Sequence changes in a minibinder against a Sigma 54 modulation protein

The target is the Sigma 54 modulation protein / S30EA ribosomal protein from Pseudonocardiaceae.

Target sequence: MQIQVNTDHNIHGGEGLATYVTTDLESSLSRFSGWLTRVEVHLSEDGGSKPEDKKCVIEARPGGKQPVAVTHHATTVDDAYAGAASKLGRVLDSRYSRAHDHKGSDSIRHMPAPEDPELVGVIEDEPRD

Starting binder sequence: SDREKLERIIEELERFYRKNGGNLSDEQTMDFIRKNYDVREVVRLLRRGESRNPFLQHILLGAAEKMEREMQ

The two are predicted to dock like this:
């Protein structure tokens, strides 16, 4: 999975910003690393108003398929990125589940909700259906 | 303690970051370091410490390492 970070001329952050975003995305999207070929992050500042108009667009490309893109606006660069990254994770989870529901056998089970860490203390082997 | 020193630096940087519209350049961050701290001490604290704000910690470390290279 290749990660590219692009900034508008109004977004400043140098190597530290790119390193943080790359490292954070490598960690947060690691479960998709065999499926995604490229992730592009675009950070910009809206030109029409206050400094609170930071924007992050993240585009993710499953191998040879149509990309997924998400957008988030915030008052700071880090919040714009964090919001976009969170949205992307949710969208990719949905797409990944649909792409893999038809794999395997006729006895496909619904996944328990292991993606919800607040349930760590209550792990039950109960199918939803 | 080193952790307390790191958290104070990060707190000061947060105020500076907000004053600059949530958007800092390497040059602005280098100026922040140059005016307030010893670059070698900042690098030491950042490489060994964990702060409550990993984003600003990365911003600060990137600028501090660039300054350290210039000192050689």
């Amino acid at each position: 999975m290749q990660i590219q970070v692009n900034t508008d001329h109004n977004i400043h952050g140098g190597e530290g910003l790119a390193t943080y975003v790359t490292t954070d995305l490598e960690s947060s999207l690691s479960r998709f690393s065999g499926w995604l070929t490229r992730v592009e992050v675009h950070l910009s500042e809206d030109g029409g108003s206050k400094p609170e108009d930071k924007k992050c667009v993240i585009e993710a490309r499953p191998g040879g398929k149509q990309p997924v893109a998400v957008t988030h606006h915030a008052t700071t660069v880090d919040d714009a990125y964090a919001g976009a990254a969170s949205k992307l994770g949710r969208v990719l989870d949905s797409r990944y589940s649909r792409a893999h529901d038809h794999k395997g056998s006729d006895s496909i089970r619904h996944m328990p909700a292991p993606e919800d860490p607040e349930l760590v203390g209550v792990i039950e082997d109960e199918p939803r259906d | 303690s080193d952790r307390e020193k790191l958290e104070r630096i990060i707190e000061e940087l947060e105020r500076f970051y907000r004053k600059n519209g949530g958007n800092l350049s390497d040059e602005q961050t280098m100026d922040f370091i140059r005016k307030n701290y010893d670059v070698r001490e900042v690098v030491r604290l950042l490489r060994r410490g964990e702060s409550r704000n990993p984003f600003l910690q990365h911003i600060l470390l990137g600028a501090a390492e660039k300054m350290e290279r210039e000192m050689q």

All structures and outcomes here come from computational prediction, and none is measured.

1. Problem: The starting binder is the first baseline. Its loop residue Asn23 hydrogen-bonds to the backbone of target Asn10 and His12, Leu24 bonds to target Gly13, and Phe55 in helix 4 rests against target Leu17, Tyr20 and Asp78. What is the predicted net effect of N23D, L24R and F55Y on binding? Solution: A large predicted loss, with no reliable placement on the target. The new loop charges may be responsible, but the changes are not separated.

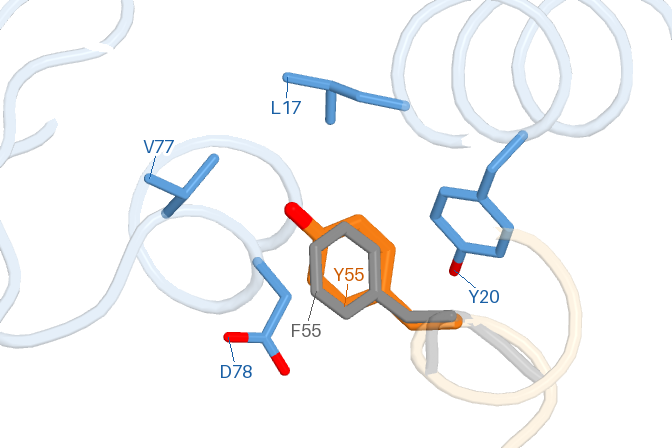
F55Y overlaid on the baseline pose, with the old side chain gray, the new one orange, and target Leu17, Tyr20, Val77 and Asp78 blue. Only one of the repeated predictions is pictured each time, with dashes for its possible hydrogen bonds; the text follows the consensus of the predictions, so the two can differ.

2. Problem: Binder Leu24 shares a backbone hydrogen bond with target Gly13. Would you expect L24S to loosen the binder's hold? Solution: Yes, the predicted hold loosens, and the pose becomes uncertain. Serine offers the same backbone groups, so that contact does not explain the loss.

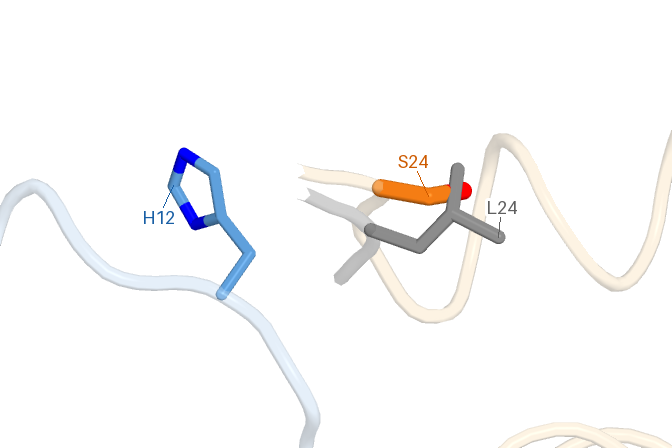
L24S beside target His12.

3. Problem: Binder Ser25 lies against His12 in a target loop. Would an S25L design be predicted to lose grip? Solution: Yes, its modelled grip loosens, leaving no dependable contacts to inspect. Leucine may be too bulky or too greasy beside this histidine.

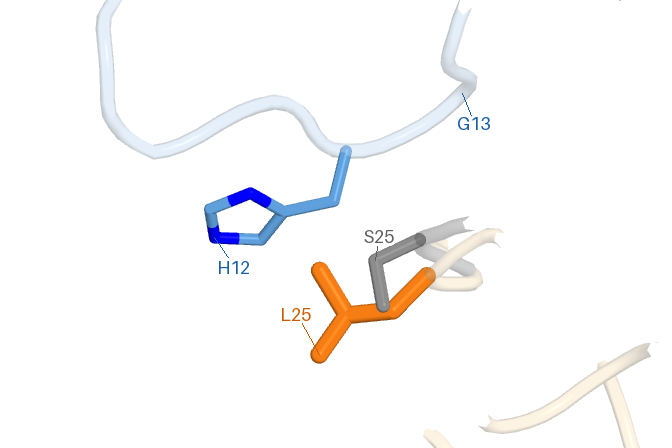
S25L near target His12 and Gly13.

4. Problem: In the binder loop, Gly22 hydrogen-bonds backbone to backbone with target Val77. Is G22K predicted to make the binder stickier? Solution: No, it is predicted to be much less sticky, with no settled pose. Glycine can adopt backbone angles that strain other residues, and the loop may need that freedom.

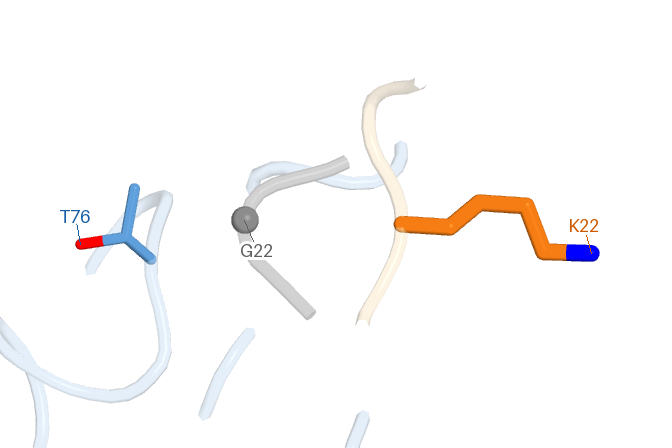
G22K overlaid on the baseline pose near target Thr76.

5. Problem: Binder Phe55 contacts Leu17, Tyr20 and Asp78 on the target's helices. What net effect on binding is expected from F55L? Solution: A predicted loss, and the binder's position becomes doubtful. Leucine is still hydrophobic, which suggests that this surface prefers the broad, flat face of an aromatic ring.

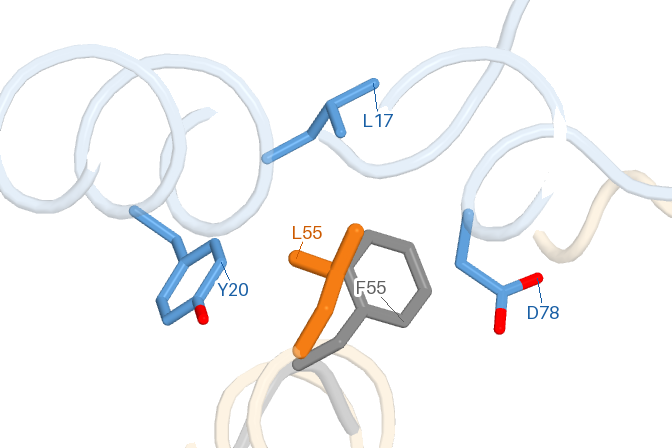
F55L with target Leu17, Tyr20 and Asp78.

6. Problem: Binder Pro54 only grazes target Tyr20, while Phe55 covers target Leu17, Tyr20 and Asp78. Would you expect P54R with F55Y to loosen the hold? Solution: No, the predicted hold tightens, and this design becomes the baseline. Tyrosine keeps the ring's contacts, and arginine lies against target Tyr20. Its longer reach may help, although neither change is tested alone.

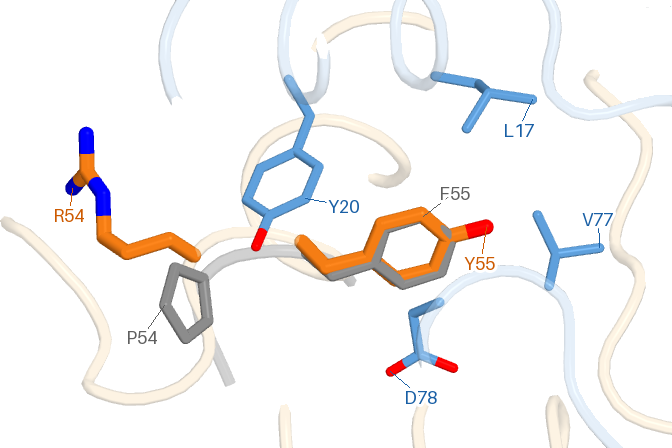
F55Y and P54R with target Leu17, Tyr20, Val77 and Asp78.

7. Problem: Binder Ser25 touches target His12, while Gln57 and Gly62 in binder helix 4 make no lasting contact. Would S25T, Q57W and G62S together be expected to cost grip? Solution: No, the computed grip tightens, and all three carry forward. Thr25 stays against target His12, Ser62 brushes target Glu15 and Gly16, and the tryptophan finds no steady partner. Binder Arg54 also gains a salt bridge to target Asp24, which may contribute, but no single change can take the credit.

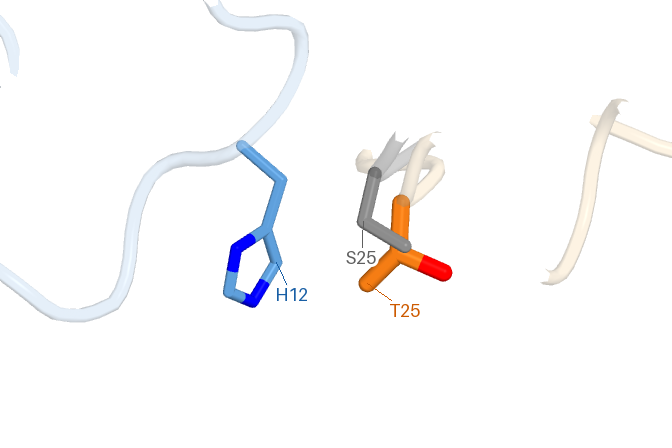
S25T beside target His12.

8. Problem: Tyr17 in binder helix 1 leans on target Thr76 and hydrogen-bonds to target Asp78 and the backbone of Val77 and Asp78. Binder Tyr55 covers target Leu17, Tyr20 and Asp78, and Ser62 skims target Glu15 and Gly16. Are Y17I, Y55M and S62L predicted to make the binder stickier? Solution: No, far less sticky in the prediction, with no trustworthy pose. Removing both aromatic rings and their hydroxyls is a plausible cause, though the larger leucine could also interfere.

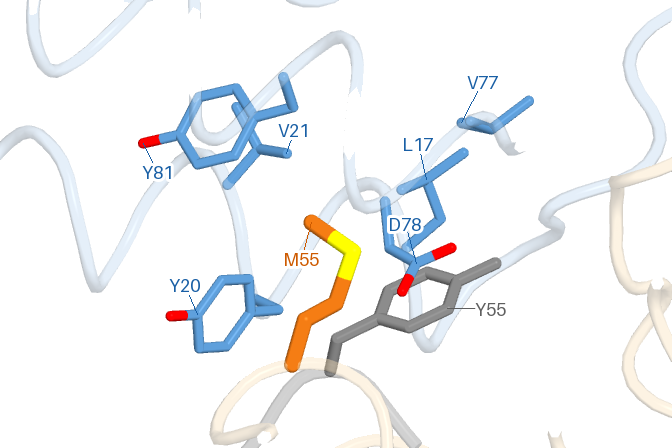
Y55M among target Leu17, Tyr20, Val21, Val77, Asp78 and Tyr81.

9. Problem: Binder Thr29 in helix 2, Tyr37 in a loop and Val43 in helix 3 have no persistent target contacts. What is the predicted net effect of T29V, Y37G and V43L? Solution: A predicted gain in binding, giving a new baseline. The replacements also lack steady partners, so direct contacts do not explain it.

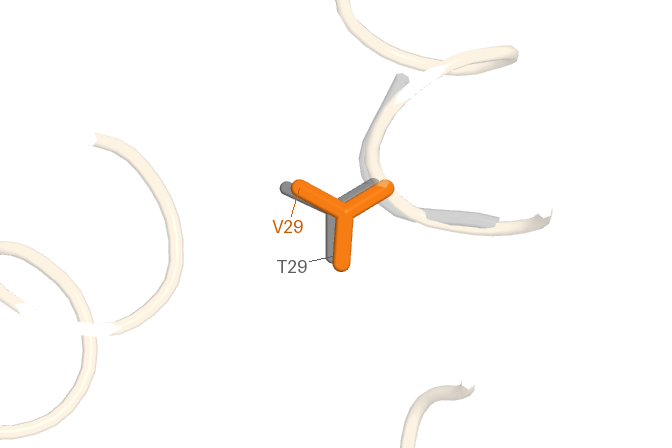
T29V, with no target residue close enough to draw.

10. Problem: Binder Asn23 now hydrogen-bonds to target Glu45 as well as the Asn10 and His12 backbone, and touches target Lys54 and Val77. Binder Tyr55 remains on the target's Leu17, Tyr20 and Asp78 patch. Would you expect N23T with Y55F to loosen the hold? Solution: Yes, the predicted hold loosens greatly. Phenylalanine keeps the patch, but threonine retains only the target His12 bond and Lys54 contact, probably because it is too short to span asparagine's partners. Binder Arg18 also loses a salt bridge to target Asp79, and binder His58 leaves target Thr19.

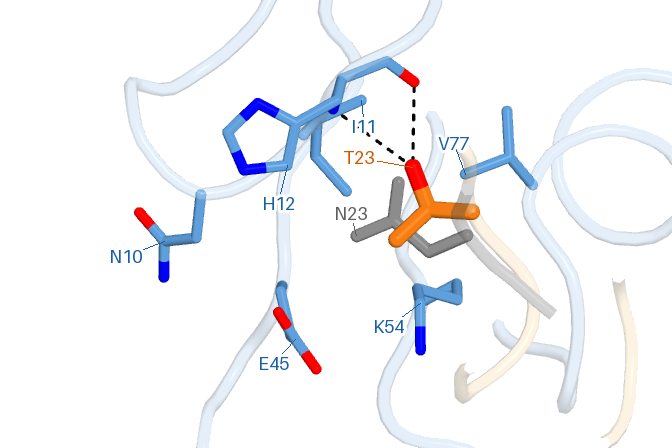
N23T among target Asn10, Ile11, His12, Glu45, Lys54 and Val77.

11. Problem: Binder Asn23 links target Asn10, His12 and Glu45, and Tyr55 sits on the target's helical patch. Would a design with N23E and Y55V be predicted to lose grip? Solution: Yes, its computed grip weakens sharply, and no clear pose emerges. Glutamate lacks the amide's hydrogen-bond donor and may repel target Glu45, while valine removes the ring. Either could account for the loss.

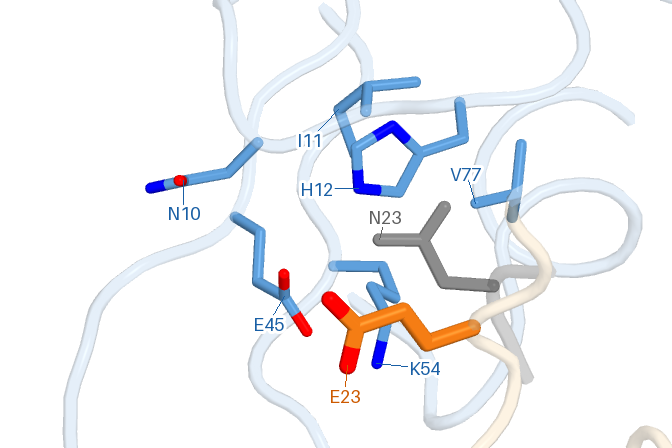
N23E overlaid on the baseline pose near target Asn10, His12, Glu45 and Lys54.

12. Problem: Binder Gly22 bonds to target Val77, Asn23 to target Asn10, His12 and Glu45, and Tyr55 covers the target's helical patch. Are G22Y, N23H and Y55F expected to make the binder stickier? Solution: No, much less sticky by prediction. Tyr22 rests on target Thr76 and His23 on target His12, without the former hydrogen bonds. Binder Tyr17 loses its bonds to the target backbone, and binder Arg18 its salt bridge. Phenylalanine adds contact with target Val77, but packing apparently cannot replace the polar network.

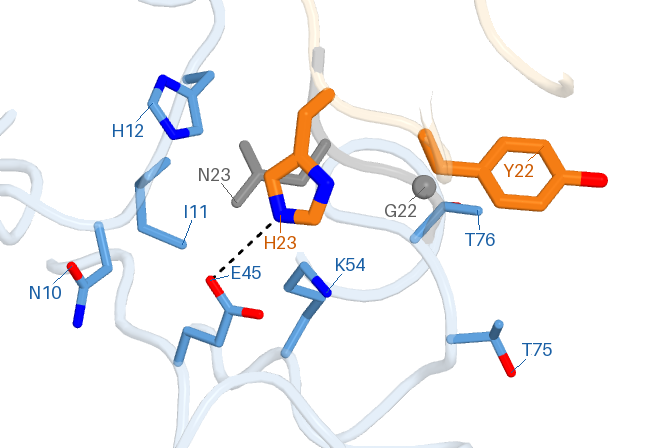
N23H and G22Y near target Asn10, His12, Glu45, Lys54 and Thr76.

13. Problem: Binder Tyr55 lies against target Leu17, Tyr20 and Asp78. What net effect on binding is predicted for Y55D alone? Solution: A large predicted loss, with no credible placement. Aspartate probably gives up the ring's packing while bringing a negative charge close to target Asp78.

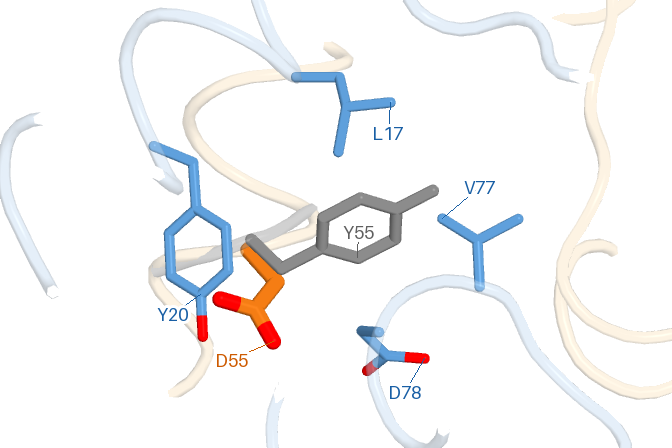
Y55D overlaid on the baseline pose with target Leu17, Tyr20, Val77 and Asp78.

14. Problem: Asp38, in a binder loop, has no regular contact with the target. Would you expect D38G to loosen the hold? Solution: No, the modelled hold tightens, and D38G joins the baseline. Glycine gains no steady contact, and binder His58 stops touching target Gly16 and Thr19, so the contacts leave this gain unexplained.

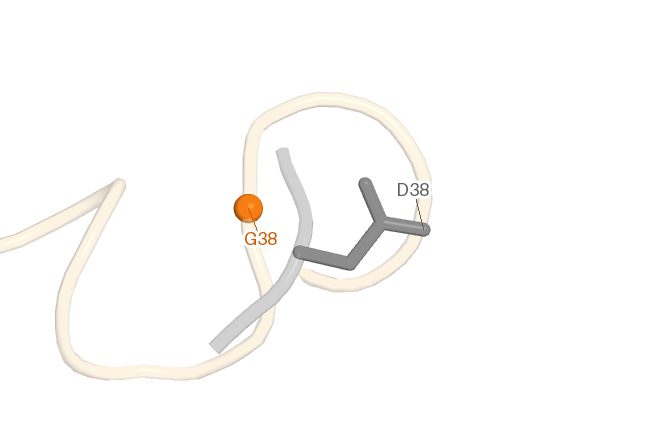
D38G, with no target residue near enough to show.

15. Problem: Binder Tyr17 bonds to target Val77 and Asp78, Tyr55 covers the target's helical patch, and Ile59 in helix 4 meets target Gly13 and Leu17. Would Y17F, Y55N and I59A be expected to cost grip? Solution: Yes, the predicted grip loosens severely, and the pose is unresolved. A hydroxyl, a ring and hydrophobic bulk disappear together, and any of these losses could matter.

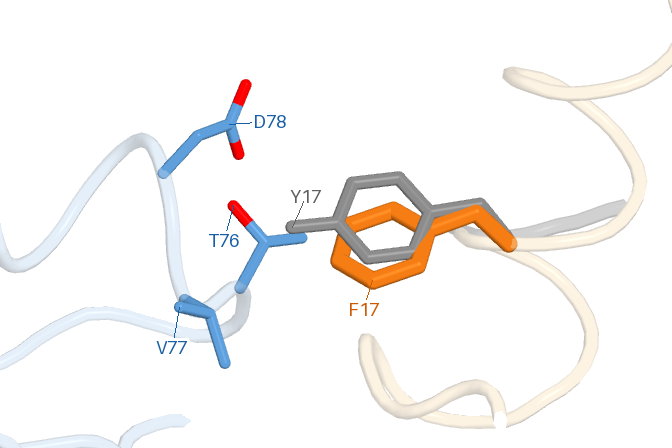
Y17F overlaid on the baseline pose with target Thr76, Val77 and Asp78.

16. Problem: Binder Tyr17 bonds to target Val77 and Asp78, Asn23 bonds to target Asn10, His12 and Glu45, and Thr25 touches target His12. Are Y17F, N23D and T25R predicted to make the binder stickier? Solution: No, it is computed to be far less sticky. Phe17 still touches target Thr76 and Asp78, without hydrogen bonds, while Asp23 and Arg25 engage only target His12. Binder Arg18, Gly21 and Gly22 lose their links to target Asp79, Lys54 and Val77, respectively. The missing hydroxyl and amide may have held this whole stretch in position.

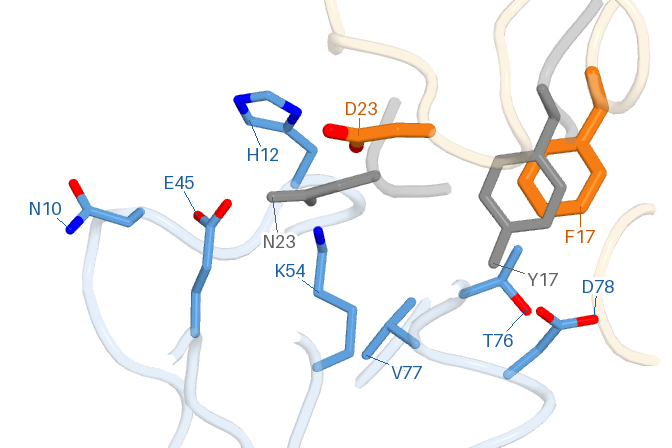
N23D and Y17F near target Asn10, His12, Glu45, Val77 and Asp78.

17. Problem: Binder Tyr17 bonds to target Val77 and Asp78, Arg54 engages target Tyr20 and Asp24, and Ile59 meets target Gly13 and Leu17. What is the expected net effect of Y17F, R54K and I59F? Solution: A large predicted loss in binding, with no dependable pose. The absent hydroxyl is again a suspect, although lysine's smaller charged group or crowding at binder position 59 could contribute.

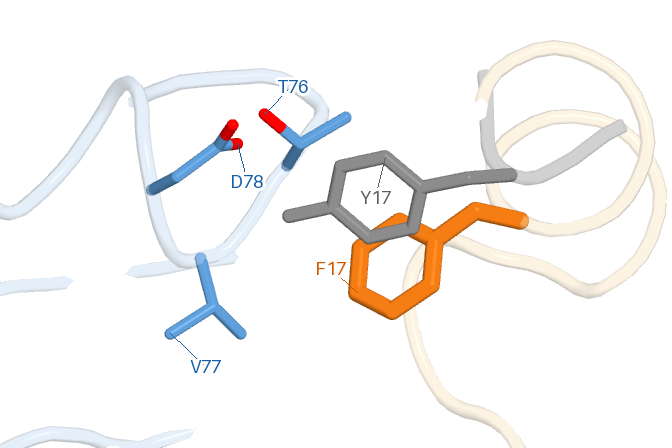
Y17F with target Thr76, Val77 and Asp78.

18. Problem: In this baseline, binder Ser62 hydrogen-bonds to the backbone of target Gly16. Would you expect S62A to loosen the hold? Solution: No, the predicted hold is about the same, and the baseline keeps serine. Alanine makes only light contact with target Glu15 and Gly16, suggesting that the hydrogen bond adds little.

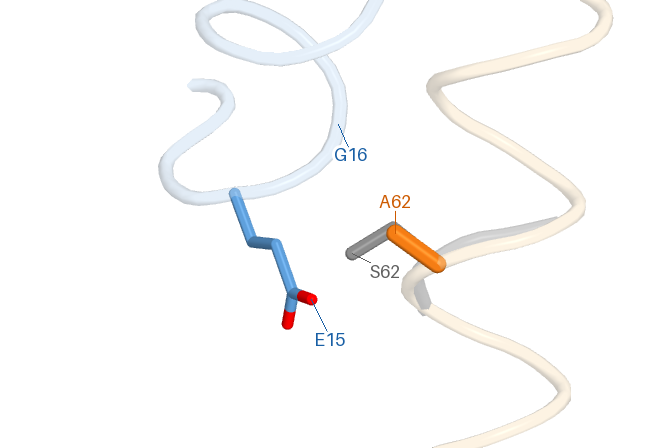
S62A beside target Glu15 and Gly16.

19. Problem: Glu11 in binder helix 1 has no steady target partner, Arg54 engages target Tyr20 and Asp24, and Tyr55 covers the target's helical patch. Would a design with E11R, R54P and Y55F be predicted to lose grip? Solution: Yes, its modelled grip loosens. Proline still touches target Tyr20, phenylalanine keeps the patch, and binder Arg11 stays unengaged. Binder His58 regains target Gly16, but the salt bridges to target Asp24 and Asp79 vanish, which may explain the decline.

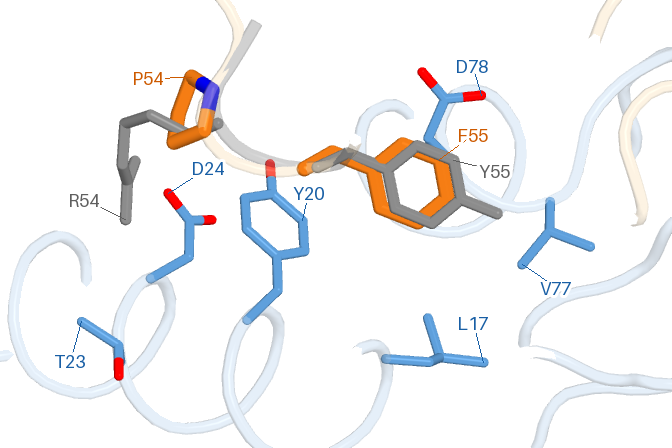
Y55F and R54P near target Leu17, Tyr20, Asp24 and Asp78.

The best overall is design 14, predicted to bind far better than the start. It carries S25T, T29V, Y37G, D38G, V43L, P54R, F55Y, Q57W and G62S.

Final binder sequence: SDREKLERIIEELERFYRKNGGNLTDEQVMDFIRKNGGVREVLRLLRRGESRNRYLWHILLSAAEKMEREMQ

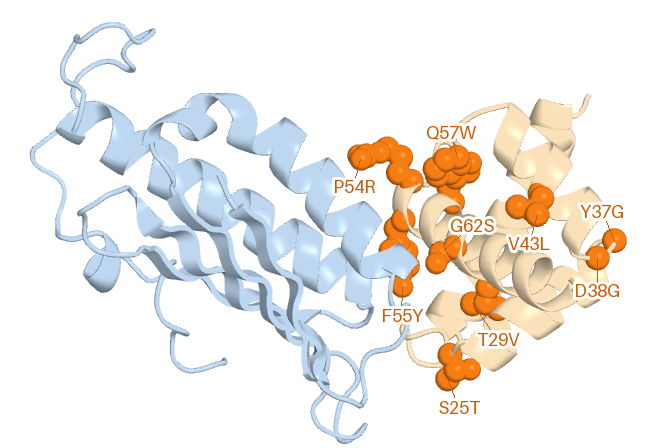
The final complex, with the target pale blue, the binder pale orange and side chains that differ from the start as orange spheres.

The predictions favor a hydrogen-bond network built on binder Tyr17, Gly22 and Asn23. Tyrosine reaches target Val77 and Asp78, glycine pairs with the target Val77 backbone, and asparagine links target Asn10, His12 and Glu45. Every design altering these positions fares much worse, although only Gly22 is changed alone. In the same binder loop, leucine is preferred to serine at 24, and serine or threonine to leucine at 25.

On binder helix 4, the predictions favor an aromatic ring at 55 against target Leu17 and Tyr20, and disfavor leucine and especially aspartate there. Arginine at binder position 54 and isoleucine at 59 look worth keeping on the evidence of combined changes, as does binder Arg18 opposite target Asp79. Serine or alanine serves at binder position 62. Changes outside the contact surface can also improve predicted binding, but replacing the network's hydroxyl or amide, or enlarging its glycine, is best avoided.